# Interface changes in a minibinder against ORF133

Target, ORF133: MKKHEVKDKRRLVKKNGTKVTVINKNDKRITSPSRICCICGEQLSKINYSNGTVLAKEDHIHIQYGSLVYLDMCKNVSNCYKNLKERGELDE

Starting binder, 67 residues: MSEEEEFRELVREIVRTVLRELGVPDEVINEQQELVLRSFPPGMPPEEKERKLEENVRELRRRFRRQ

The binder's helix 1 lies across a target helix bearing Lys9, Leu12, Lys15 and Asn16, and reaches the loop from Ser34 to Cys38. Helix 3 meets the target's Gly66 to Leu68 loop and neighbouring Val69. All structures are predicted, and the binding outcomes are computed from them rather than measured. Each round changes the template, the best design so far.

## Round 1: Leu10Ile and Leu53Glu

Variant Leu10Ile/Leu53Glu behaves as a severely compromised binder in the prediction. In the template, Leu10 on helix 1 rests against the target's Asn16 and Tyr65, and Leu53 on helix 3 covers its Val69. The variant has no reliable pose. A charge beside valine may be costly, but the two changes cannot be separated.

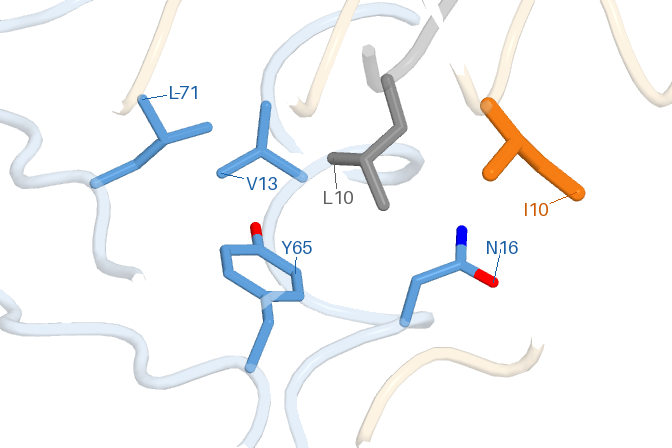
Leu10Ile overlaid on the template's pose, with the old side chain gray, the new one orange, and target Val13, Asn16, Tyr65 and Leu71 blue. In every panel, a dashed line is a polar contact in that particular model; the discussion ignores those that don't recur across predictions.

## Round 2: Glu6Ile and Glu54Trp

Together these changes are predicted to hurt binding badly. Glu6 on helix 1 normally touches target Leu12 and forms a salt bridge with Lys15, while Glu54 on helix 3 hydrogen-bonds to target Ser67 and contacts Leu68. Neither replacement offers a carboxylate, and the variant cannot be placed with confidence.

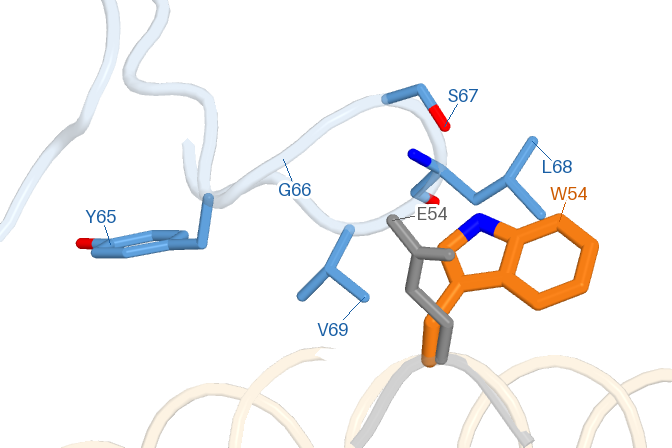
Glu54Trp overlaid on the template's pose, beside target Tyr65 to Val69.

## Round 3: Glu50Gln

The Glu50Gln substitution enhances predicted affinity for the target. On helix 3, Glu50 simply leans on target Gly66, whereas Gln50 hydrogen-bonds to the backbone of target Tyr65. An amide can donate a hydrogen bond where a carboxylate cannot, which may outweigh Glu54 losing its bond to the Ser67 backbone. Gln50 joins the template.

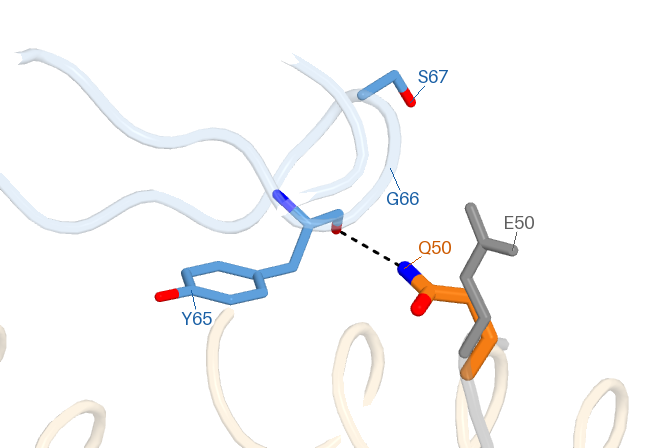
Glu50Gln with target Tyr65, Gly66 and Ser67.

## Round 4: Glu54Lys

The binder bearing Glu54Lys is modelled to engage the target less tightly than the template does. Lysine keeps the contact with target Leu68, but Gln50 loses its new hydrogen bond and binder Glu21 leaves target Ile36. Reversing the charge may unsettle the fit.

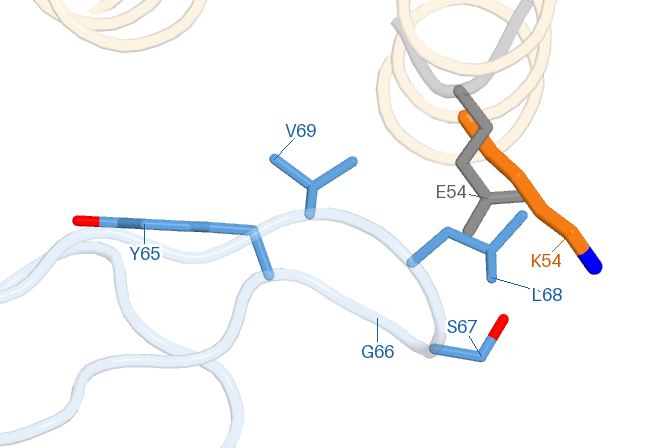
Glu54Lys beside target Tyr65 to Val69.

## Round 5: Glu21Gln

For the Glu21Gln variant, predicted affinity rises sharply. Glu21 on helix 1 touches target Ser34 and Ile36 but sits near the negative Asp72. Glutamine removes that likely repulsion, keeps Ile36 and hydrogen-bonds to the Ser34 backbone. Binder Thr17 also gains contact with Ile36. Gln21 is carried forward.

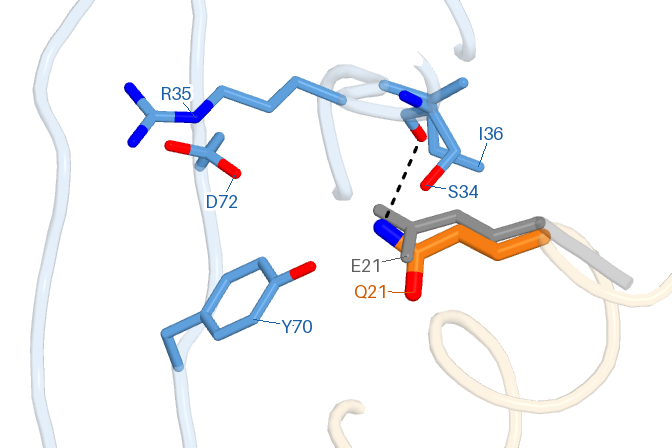
Glu21Gln with target Ser34, Ile36 and Asp72.

## Round 6: Glu6Tyr

Variant Glu6Tyr is predicted to be a much weaker binder. Tyrosine still lies against target Leu12, which binder Leu10 now reaches too, but the salt bridge to Lys15 disappears. Extra nonpolar contact apparently cannot replace a polar partner for that lysine.

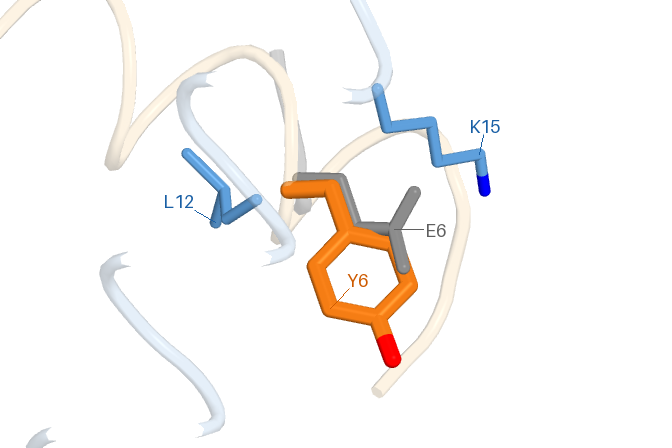
Glu6Tyr with target Leu12 and Lys15.

## Round 7: Ile14Phe

The Ile14Phe change greatly hurts computed binding. Ile14 on helix 1 sits against target Tyr65, Val69 and Leu71, and phenylalanine adds Tyr70. However, binder Leu53 comes off Val69, and Arg61 loses its hydrogen bond to the target's Leu68 backbone. The larger ring may displace helix 3.

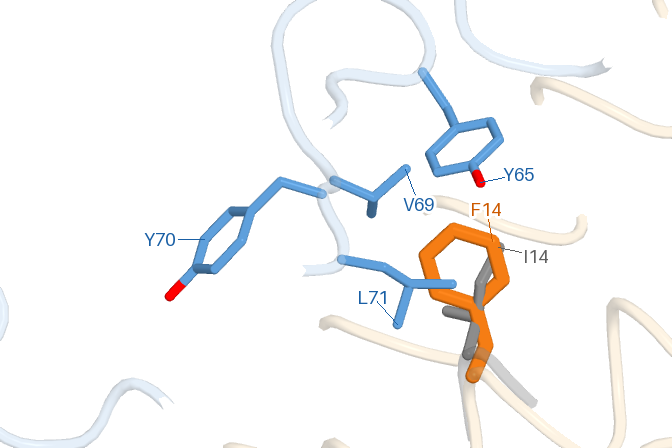
Ile14Phe among target Tyr65, Val69, Tyr70 and Leu71.

## Round 8: Glu6Gln and Glu9Arg

These substitutions together are roughly neutral for predicted affinity. Gln6 keeps target Leu12 and trades the Lys15 salt bridge for a hydrogen bond. Along helix 1, Arg9 only grazes Leu12, where Glu9 made fuller contact. A neutral partner for Lys15 seems acceptable, though the changes could offset each other. The template stays.

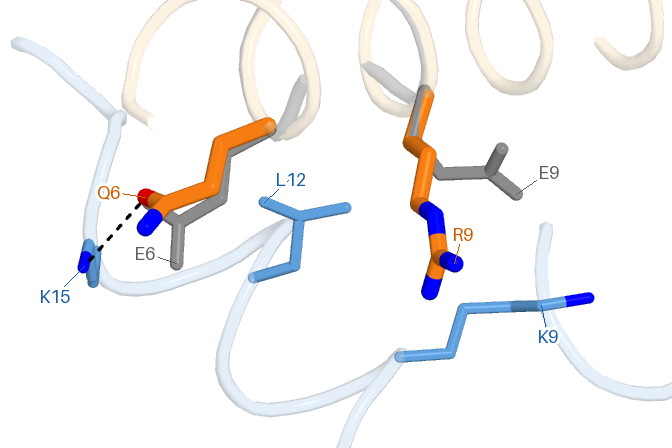
Glu6Gln and Glu9Arg with target Lys9, Leu12 and Lys15.

## Round 9: Gln21Asn and Glu54Leu

The binder bearing both changes is expected to engage the target far less tightly than the template does. The shorter Asn21 loses the hydrogen bond to target Ser34 and hardly reaches Ile36, while Leu54 retains Leu68. Binder Thr17 and Leu53 also lose Ile36 and Val69, respectively. Either change could be responsible.

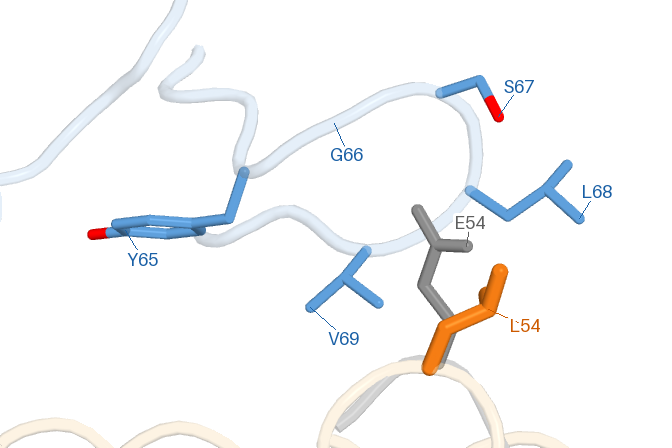
Glu54Leu beside target Tyr65 to Val69.

## Round 10: Glu13Trp

For the Glu13Trp variant, predicted affinity falls steeply. Glu13 on helix 1 forms a salt bridge with target Lys9. Tryptophan instead spreads over Met1, Lys9, Cys38 and Ile39, and binder Glu9 takes over the bridge. These contacts do not explain the loss, although the bulky ring may fit poorly.

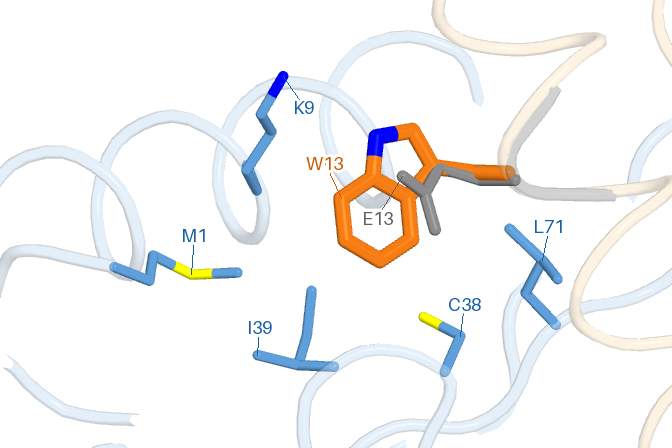
Glu13Trp with target Met1, Lys9, Cys38 and Ile39.

## Round 11: Glu54Phe

Variant Glu54Phe behaves as a heavily compromised binder in the model. Phenylalanine keeps target Leu68, but binder Glu9 leaves Leu12 and, as with Lys54, Gln50 loses its bond to Tyr65. Position 54 may matter through its effect on other contacts.

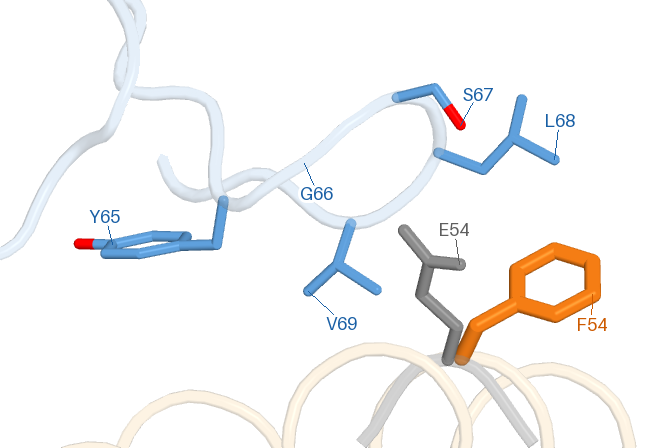
Glu54Phe beside target Tyr65 to Val69.

## Round 12: Leu10Phe

The Leu10Phe change is predicted to hurt binding substantially. The ring adds target Leu12, Val13 and Leu71 to leucine's Asn16 and Tyr65. Yet Gln50 trades its hydrogen bond for simple contact, binder Leu53 shifts from Val69 to Tyr65, and Thr17 leaves Ile36. The added bulk seems to disturb both helices.

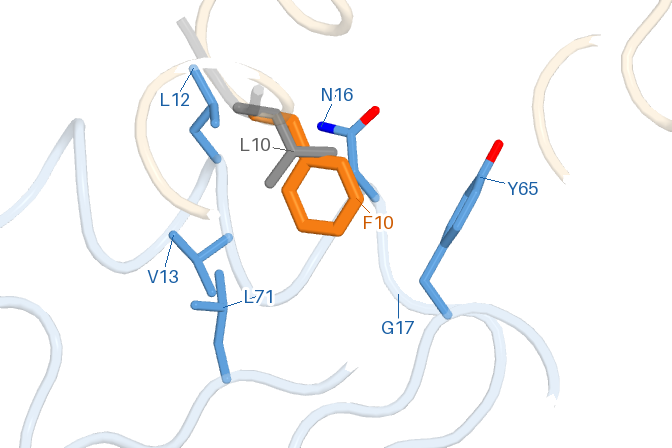
Leu10Phe among target Leu12, Val13, Asn16, Tyr65 and Leu71.

## Round 13: Gln21Met and Glu54Arg

This pair of substitutions strongly reduces predicted affinity. Met21 touches target Ser34 and Ile36 without glutamine's hydrogen bond. Arg54 keeps Leu68, but Gln50 again loses its bond to Tyr65. Both backbone bonds may matter, though neither change is isolated.

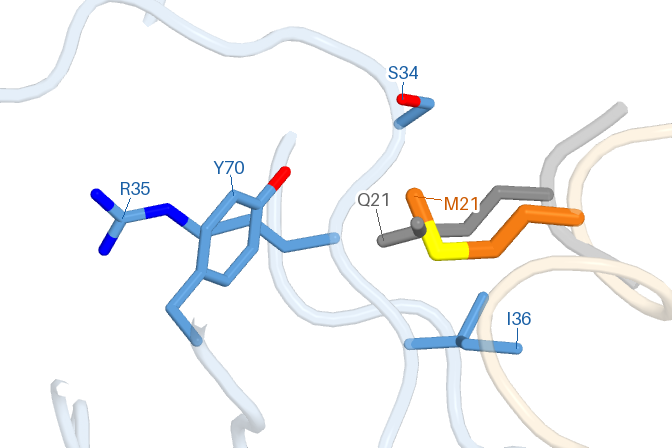
Gln21Met with target Ser34, Arg35, Ile36 and Tyr70.

## Round 14: Leu10His

The binder bearing Leu10His is modelled to hold the target much less tightly than the template does. Histidine keeps target Tyr65 but loses Asn16, and both Thr17 and Gln21 of the binder leave Ile36. Taken with Phe10, this suggests that leucine's shape suits the spot better than a flat ring.

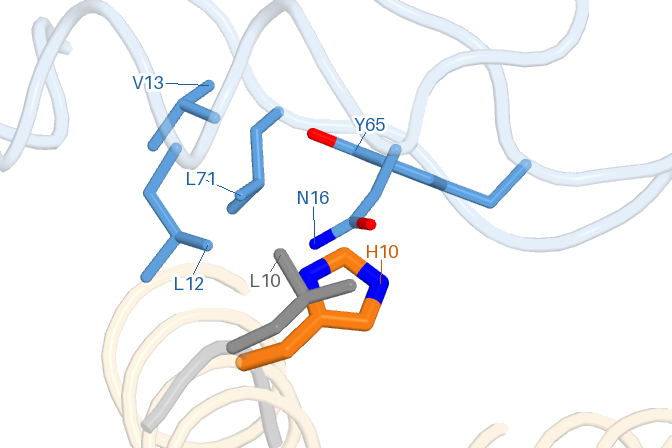
Leu10His with target Asn16 and Tyr65.

## Round 15: Glu6Lys and Leu10Asn

For this variant, computed affinity drops far below the template's. No dependable pose emerges. Lys6 would put a positive charge by target Lys15, and Asn10 would replace leucine's contact with Asn16 and Tyr65 with a small polar group. Either could contribute.

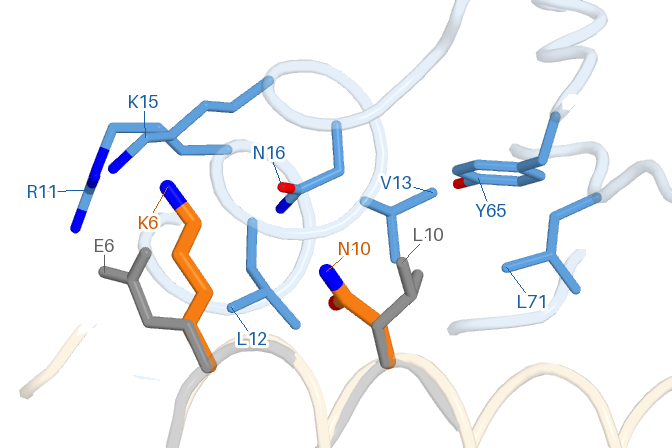
Leu10Asn and Glu6Lys overlaid on the template's pose, near target Leu12, Lys15, Asn16 and Tyr65.

## Round 16: Leu53Phe

Variant Leu53Phe is predicted to be a far poorer binder. Phenylalanine still covers target Val69, and Glu54 regains its bond to the Ser67 backbone, while binder Thr17 loses Ile36. These small shifts leave the size of the drop unexplained.

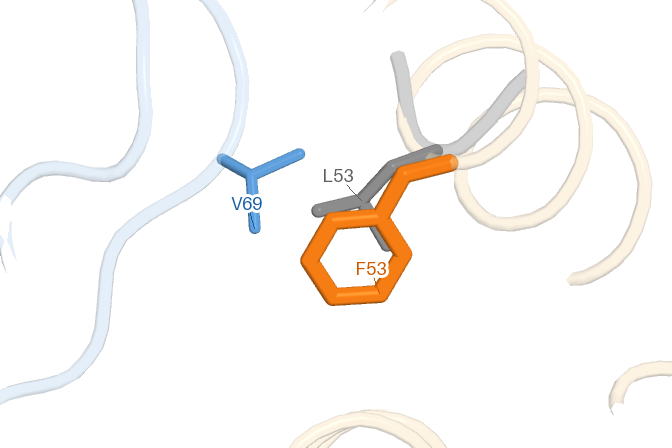
Leu53Phe with target Val69.

## Round 17: Glu13Ile and Ser39Glu

Together these changes help predicted binding. Ile13 gives up the salt bridge to target Lys9 and settles against Val13, Cys38 and Leu71. Binder Glu9 picks up the bridge and Thr17 gains Cys38, but both also happened with Trp13, so isoleucine's compact fit may be the difference. Position 39 on helix 2 makes no lasting target contact as either residue, though its contribution cannot be excluded. Both changes enter the template.

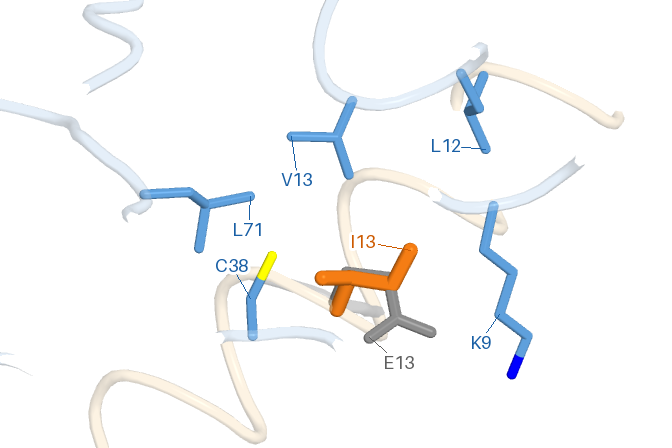
Glu13Ile with target Lys9, Val13, Cys38 and Leu71.

## The final design

The best design overall carries Glu13Ile, Glu21Gln, Ser39Glu and Glu50Gln. Its interface is confidently modelled, and its predicted binding is far better than the starting design's.

Final binder: MSEEEEFRELVRIIVRTVLRQLGVPDEVINEQQELVLREFPPGMPPEEKQRKLEENVRELRRRFRRQ

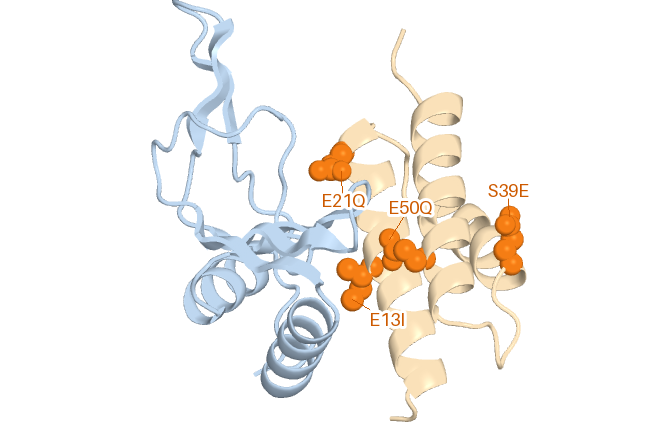
The final complex, with the target pale blue, the binder pale orange, and side chains that differ from the start as orange spheres.

## What ORF133 wants from a binder

The predictions favor a core of medium-sized aliphatic side chains: binder Leu10 against target Asn16 and Tyr65, Ile13 against Val13, Cys38 and Leu71, Ile14 against Val69 and Leu71, and Leu53 on Val69. Binder Thr17 and Val57 extend this surface, although neither was varied.

Around the core, they favor hydrogen bonds to the target backbone, from Gln21 to Ser34 and from Gln50 to Tyr65. The unchanged Arg16 and Arg61 similarly reach target Cys38 and Leu68. Position 6 appears to need a polar partner for target Lys15, either glutamate or possibly glutamine, and binder Glu9 can pair with Lys9. Glutamate remains preferred at 54, though its contact with Leu68 does not explain why.

The predictions argue against a negative charge at 21, near target Asp72, against lysine at 54, and against aromatic rings at 6, 10, 13, 14, 53 and 54. Even rings that touch more of the target weaken modelled binding, often while contacts elsewhere are lost.